Residue replacements in a minibinder against a YwqK family antitoxin

The target is the toxin-antitoxin system YwqK family antitoxin from Enterobacteriaceae.

Target sequence: NGVLKQKHSYLNQKLEGPAFEYFPDGKIKGKYSYSKGTIVGTSTEYYSTGKIRGVYHRNNQGENDGTFEQYSEEGKLLSKATYKNGKQLSAQSWYENGHPKEESDR

Starting binder sequence: DELPRALEEELEAMGPLSDEELDRAVDEFFERNPEAVRRYGEEEGLPDPELALRNNARLNNIVRRLKRAAAQ

Folding the sequences together gives this model.
């Protein structure tokens, strides 16, 4: 079966509670939580190999809050940002070889 | 808030995208709007406006994927 599958729930016709995505082979692609139709709390995405692709945090209002981290399939941290109540406070990015990206390298 | 809305409108018009399609669409938006992205970053005091926009777009796209599946 080559179609992505999902589990989710609704409250008052909006997405609510835990939600999941799966790759066609049944491995988990993403774990999410919803409140009032938007993503809240901690979200985790995976590559089809099972390695973490990203970990993201939002507050209960659906604003970015905490860290957003993204990884290569080989497990290398590619970007990290921190947020407070929707406002980006810091950001760093790296090449896959581990060297940090300069602002001018964008 | 003009630039984030413009990006979101373009992405919503494309419907739910794969992760690779989303990254490509966001890259193309940045290529078409480099001054607007720079200005947005300066006006909002953002260390990395492209990453901020991409992070929001990624989560919004996931919501769109889940909504499409739920409608079937």
């Amino acid at each position: 079966n080559g179609v992505l599958k999902q589990k989710h729930s609704y409250l008052n016709q909006k997405l609510e509670g835990p939600a999941f995505e799966y790759f066609p082979d049944g491995k988990i692609k993403g774990k999410y939580s919803y409140s009032k139709g938007t993503i809240v709390g901690t979200s985790t995405e995976y590559y089809s190999t099972g390695k973490i692709r990203g970990v993201y945090h939002r507050n209960n209002q659906g604003e970015n809050d905490g860290t957003f981290e993204q990884y290569s399939e080989e497990g290398k941290l590619l970007s990290k940002a921190t947020y407070k109540n929707g406002k980006q406070l810091s950001a760093q990015s790296w090449y896959e070889n581990g060297h940090p990206k300069e602002e001018s390298d964008r | 808030d003009e630039l984030p809305r413009a990006l979101e409108e373009e992405l919503e018009a494309m419907g739910p995208l794969s992760d690779e399609e989303l990254d490509r669409a966001v890259d193309e938006f940045f290529e078409r709007n480099p001054e607007a992205v720079r200005r947005y970053g300066e006006e909002e005091g953002l260390p990395d406006p492209e990453l901020a926009l991409r992070n929001n777009a990624r989560l919004n796209n996931i919501v769109r994927r889940l909504k499409r599946a739920a409608a079937q």

All structures and binding effects described here are computed rather than measured.

Trial 1. P47M replaces a binder loop proline that rests against target Q88, L89 and S90. As far as predicted binding goes, the replacement is neutral. Methionine gives up that packing but forms a backbone hydrogen bond with target Q88, while binder E44 loses its bond to target K87. The changes may roughly cancel. The starting design remains the parent sequence, on which the next replacement is made.

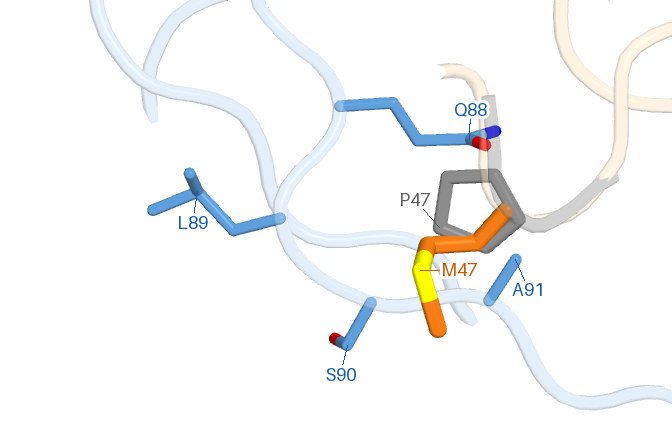
P47M near target Q88, L89, S90 and A91, with the old side chain gray, the new one orange and target residues blue. In every panel, a dashed line is a polar contact in that particular model; the text follows the consensus of the predictions, so the two can differ.

Trial 2. E44D shortens a glutamate in binder helix 3 that makes a backbone hydrogen bond with target K87. Predicted binding deteriorates sharply, and the variant cannot be placed reliably on the target. Aspartate retains the charge, so reach or local helix geometry may matter, although the loss of this bond alone is tolerated in trial 1. E44 is kept.

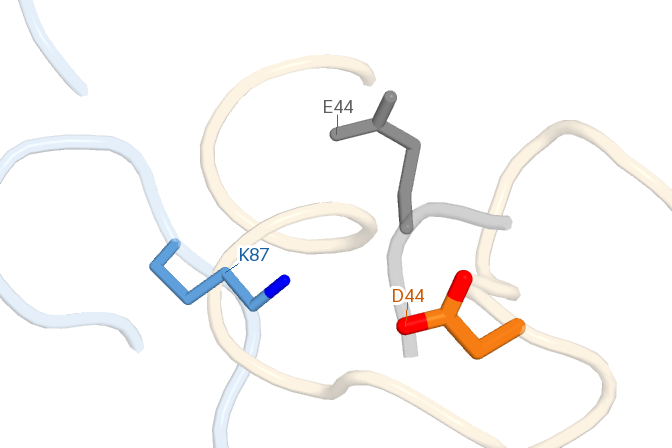
E44D near target K87, with the variant superimposed on the parent pose.

Trial 3. R65E reverses a charge in binder helix 4, where arginine forms a salt bridge with target E21 and a backbone hydrogen bond with Q6, and lies near the like-charged K29. When R65E is introduced into the parent sequence, modelled binding holds steady. Glutamate loses both bonds and sits near the negative E21. The salt bridge therefore seems dispensable, perhaps because repulsion from K29 offsets it. The parent is unchanged.

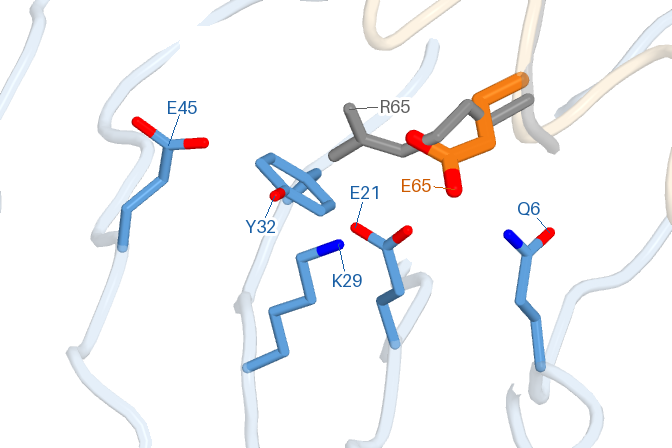
R65E with target Q6, E21, K29, Y32 and E45.

Trial 4. D48N neutralizes a binder loop aspartate that touches target A91 and makes a backbone hydrogen bond with Q88. This replacement seems not to matter for predicted binding. The similarly shaped asparagine preserves both interactions, which suggests that they do not need the charge. D48 stays.

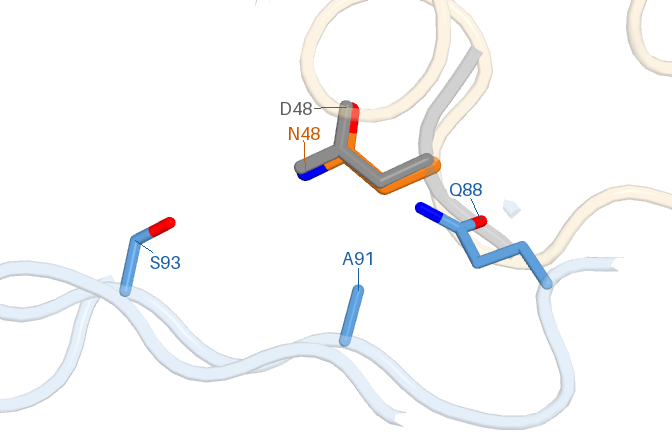
D48N with target Q88, A91 and S93.

Trial 5. R58P replaces an arginine in the middle of binder helix 4 that lies against target Y56 and near the positive R53. The variant's predicted affinity decreases greatly, and no dependable binding mode emerges. Proline cannot donate a backbone hydrogen bond and probably distorts the helix that carries most of the interface. It is not adopted.

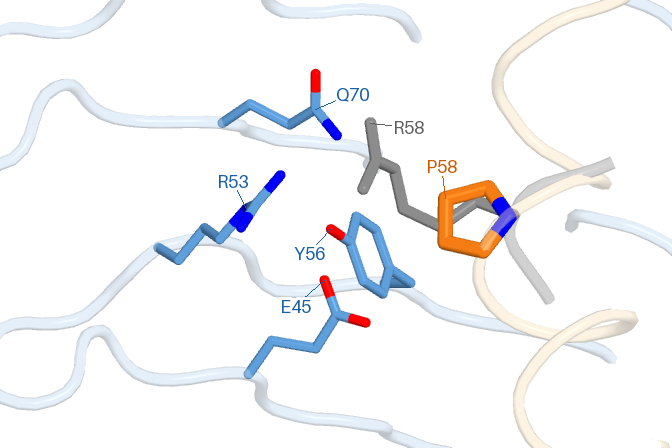
R58P with target E45, R53, Y56 and Q70.

Trial 6. L51F enlarges a leucine of binder helix 4 that contacts target S79. Next to the parent sequence, the variant is predicted to bind far worse. The ring reaches target F68 and A81 as well as S79, but binder P47, D48 and R58 lose contact with target L89, A91 and Y56, respectively. The added bulk may prop the neighboring residues away from the target. Leucine is retained.

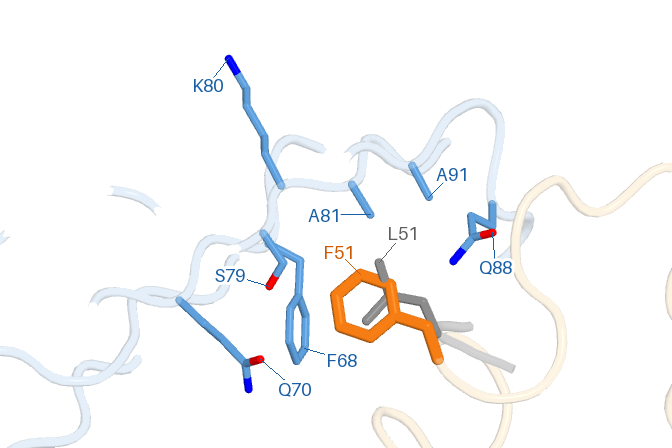
L51F among target residues including F68, S79 and A81.

Trial 7. I62F replaces an isoleucine of binder helix 4 that is seated against target Y32, I39 and E45. For computed binding, the replacement is detrimental. The binder shifts, and phenylalanine lies against target S43, E45 and Y56, while binder D19 loses its packing against target R53. A new salt bridge between binder E44 and target K87 does not compensate. The ring apparently fits poorly beside Y32 and I39, and I62 is kept.

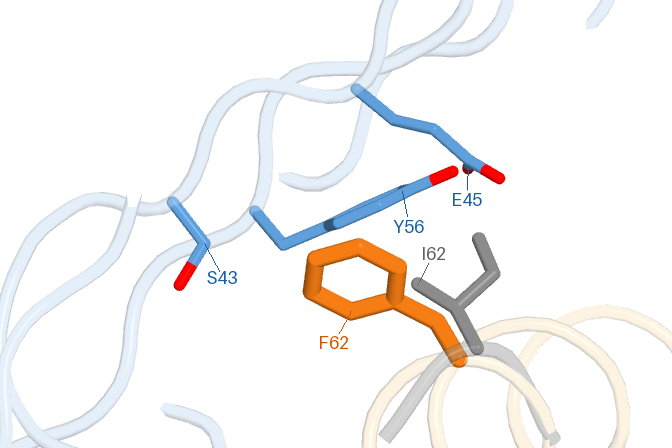
I62F with target S43, E45 and Y56, the parent binder superimposed on the variant's pose.

Trial 8. D19E lengthens an aspartate in binder helix 2 that touches and forms a salt bridge with target R53, close to the like-charged E45. Predicted binding remains comparable. Glutamate still touches R53 but pairs with target K29 and approaches the negative E21, while binder E20 takes over the bridge to R53. Either acid seems able to serve these basic target residues. The parent is unchanged.

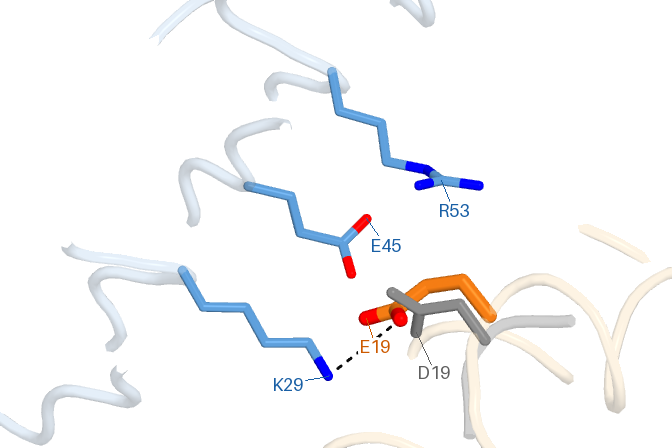
D19E with target K29, E45 and R53.

Trial 9. R65Y puts an aromatic ring in place of the binder arginine that bonds with target E21 and Q6. With this replacement in the parent sequence, modelled binding declines. Tyrosine touches target L4 instead, and binder L66 loses contact with E21. R65E gives up the same interactions without penalty, so the bulky, rigid ring is a likelier cause than the missing salt bridge. R65 stays.

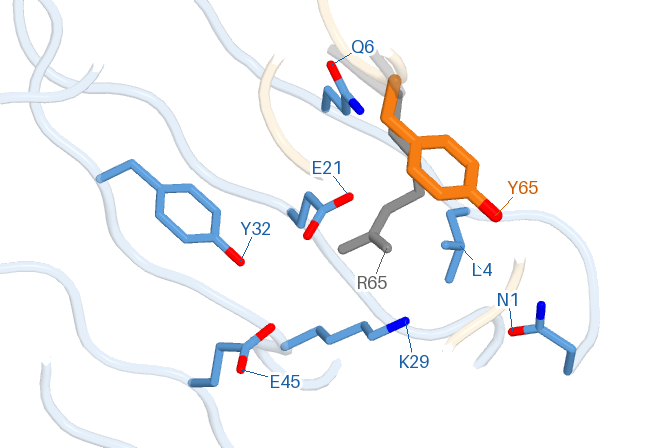
R65Y among target residues including L4, Q6, E21 and K29.

Trial 10. I62L moves the branch point of the binder side chain that meets target Y32, I39 and E45. The replacement seems to hurt predicted binding severely. Leucine keeps only the contact with Y32, and binder D48 and R58 lose their packing on the target. Together with I62F, this suggests that the site requires the shape of isoleucine, with hydrophobicity alone being insufficient. I62 is again retained.

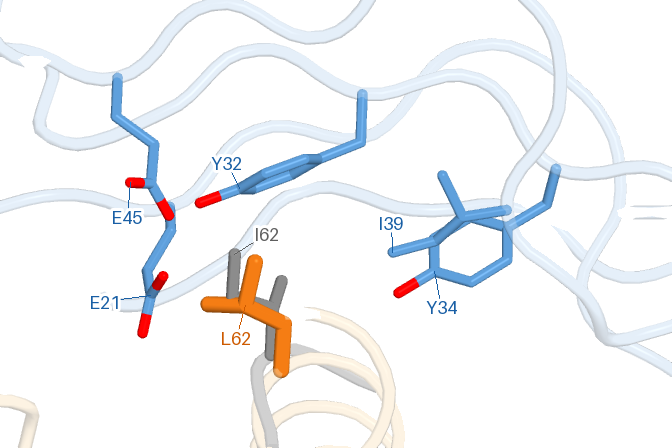
I62L with target E21, Y32, Y34, I39 and E45.

Trial 11. L66H replaces a leucine late in binder helix 4 that is surrounded by target Q6, E21, Y32 and Y34. The variant's predicted affinity increases. Histidine preserves these contacts, reaches target H8 and forms a hydrogen bond with Y34. A ring that can both pack and hydrogen-bond probably suits this aromatic, partly polar patch better than a purely nonpolar side chain does. The L66H variant becomes the parent sequence.

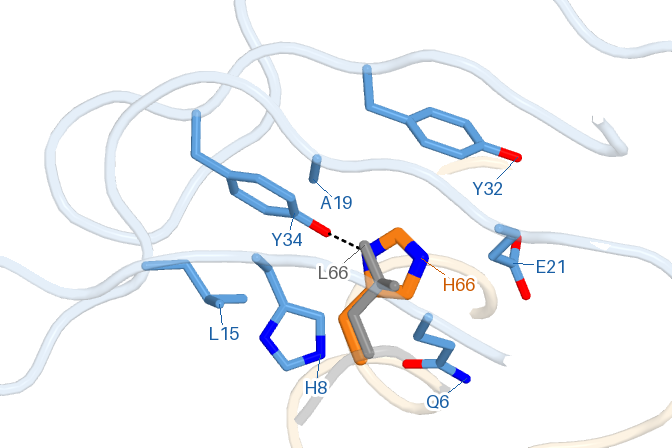
L66H among target residues including Q6, H8, E21, Y32 and Y34.

Trial 12. N55D adds a charge to an asparagine of binder helix 4 that touches target F68 and hydrogen-bonds with Y83. Compared with the parent sequence, the variant is expected to bind better. Aspartate keeps both interactions, lies more closely against Y83 and gains a hydrogen bond with target Q70. Binder R58 also bonds with Q70, giving up a salt bridge to target E45, and binder H66 gains a bond to target E21. The carboxylate, a strong acceptor, may organize the network around Q70 and Y83. N55D joins L66H in the parent sequence.

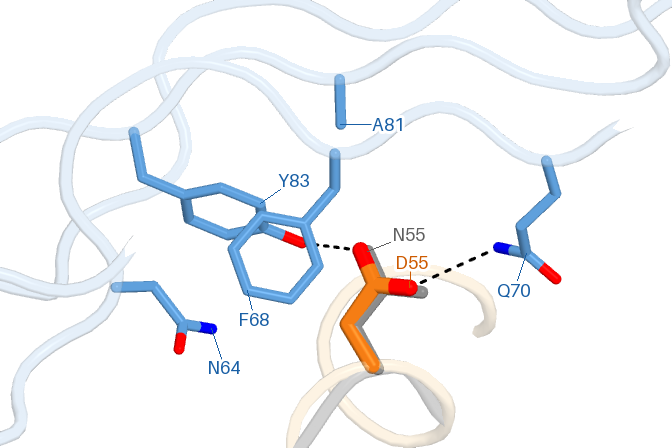
N55D with target N64, F68, Q70, A81 and Y83.

Trial 13. A52Y enlarges an alanine of binder helix 4 that touches target Q88. As far as modelled binding goes, the replacement is neutral. Tyrosine adds contact with target Y83, while binder P47 loses contact with L89. There appears to be room for the ring but no net benefit, and A52 stays.

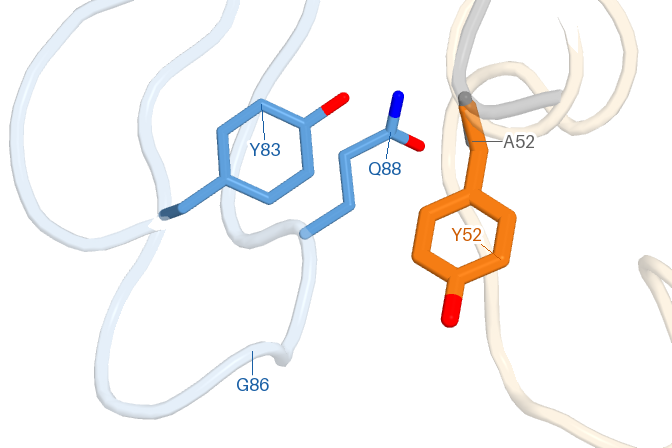
A52Y with target Y83, G86 and Q88.

Trial 14. E20F replaces a glutamate in binder helix 2 that has no persistent contact with the target. Predicted binding deteriorates greatly. Phenylalanine meets target E21 and the binder shifts, breaking the contact of binder A52 with target Q88 and the bond of binder R58 with target Q70. The new contact seems to come at the expense of the fit along helix 4. E20 is kept.

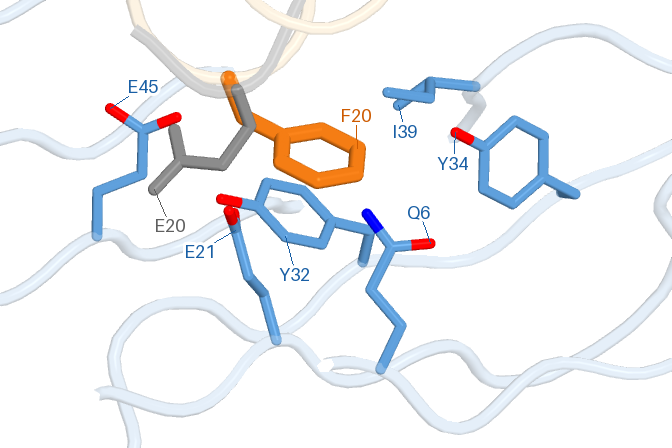
E20F near target E21, Y32 and Y34, the parent binder superimposed on the variant's pose.

Trial 15. P49E replaces the proline at the start of binder helix 4, which only grazes target Q88 and R106. When it is introduced into the parent sequence, predicted binding declines steeply, and the variant finds no reliable position on the target. Such marginal contacts do not explain the loss. Proline may instead fix the junction between loop and helix, and it is retained.

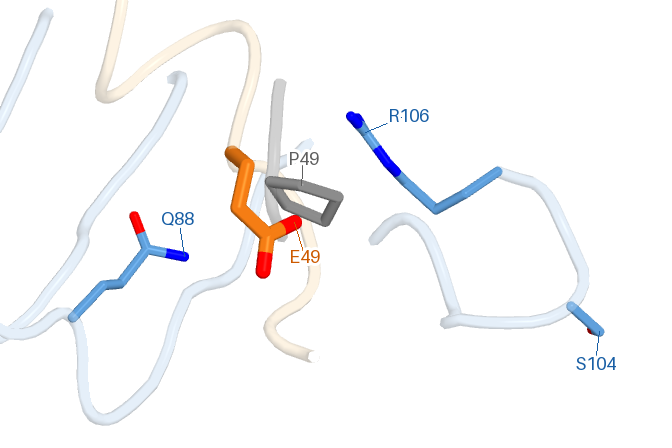
P49E with target Q88, S104 and R106.

Trial 16. D19N removes the charge from the binder aspartate that, in the current parent, forms salt bridges with target K29 and R53. The replacement seems to hurt computed binding greatly, leaving the placement of the binder uncertain. Asparagine is similar in size but cannot form salt bridges. Since glutamate is tolerated in trial 8, negative charge is the likely requirement. D19 stays.

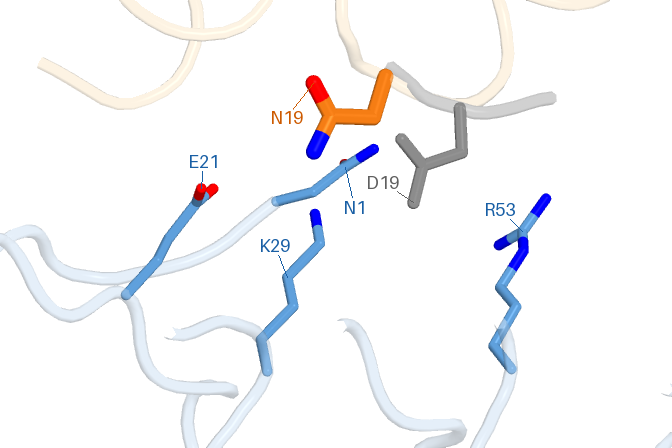
D19N with target N1, E21, K29 and R53, the variant superimposed on the parent pose.

Trial 17. P47L replaces the binder loop proline lying along target Q88, L89 and S90. The variant's predicted affinity decreases sharply, with no trustworthy model of the complex. Methionine is tolerated here, so the loss of proline is an incomplete explanation. The branched leucine may fit less easily, although the two trials also have different parents. P47 is kept.

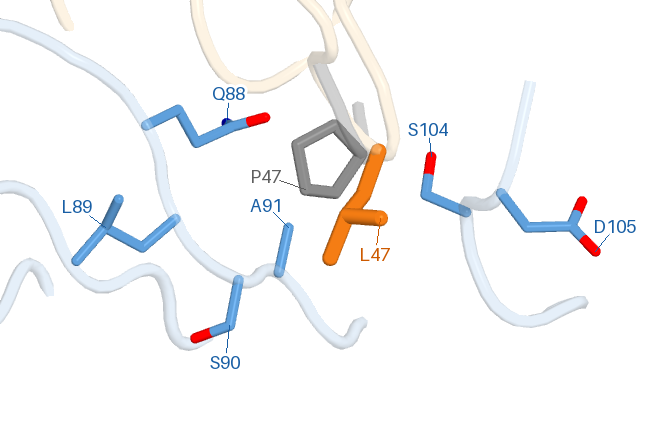
P47L near target Q88, L89, S90 and A91, the variant superimposed on the parent pose.

The best design overall carries L66H and N55D. It is predicted to bind far better than the starting design, and its interface is modelled with confidence.

Final binder sequence: DELPRALEEELEAMGPLSDEELDRAVDEFFERNPEAVRRYGEEEGLPDPELALRDNARLNNIVRRHKRAAAQ

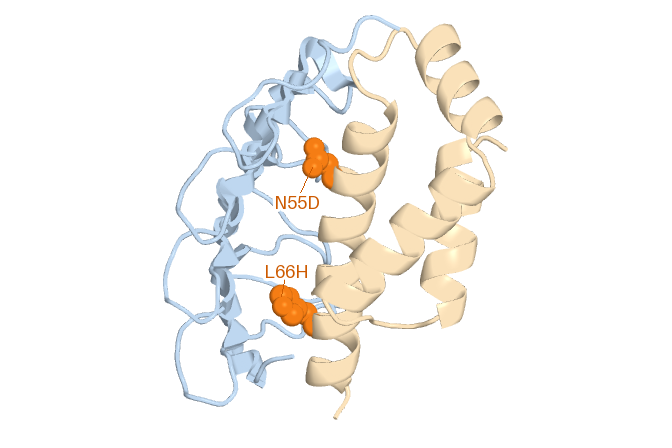
The final complex, with the target pale blue, the binder pale orange and the side chains that differ from the start as orange spheres.

The predictions favor an unbroken binder helix 4 lying across the target's strands, with polar groups matched to the target's tyrosines. Position 55 prefers aspartate, which bonds with target Q70 and Y83, and position 66 prefers histidine, which bonds with target Y34 and E21. Between them, binder R58 meets target Y56 and Q70, and binder I62 fits against target Y32 and I39 better than leucine or phenylalanine does. Binder L59 and V63 add nonpolar contacts but are untested. Outside this helix, the models favor an acid at binder position 19 facing target K29 and R53, glutamate at 44, and the loop proline at 47 along target Q88 to S90, where methionine also serves.

Binder positions 48 and 52 tolerate the replacements tried, and 65 tolerates charge reversal. The predictions disfavor aromatic rings at binder positions 20, 51, 62 and 65, proline at 58, leucine at 47 and glutamate in place of P49. Added contact appears useful only when the rest of the binder stays seated on the target.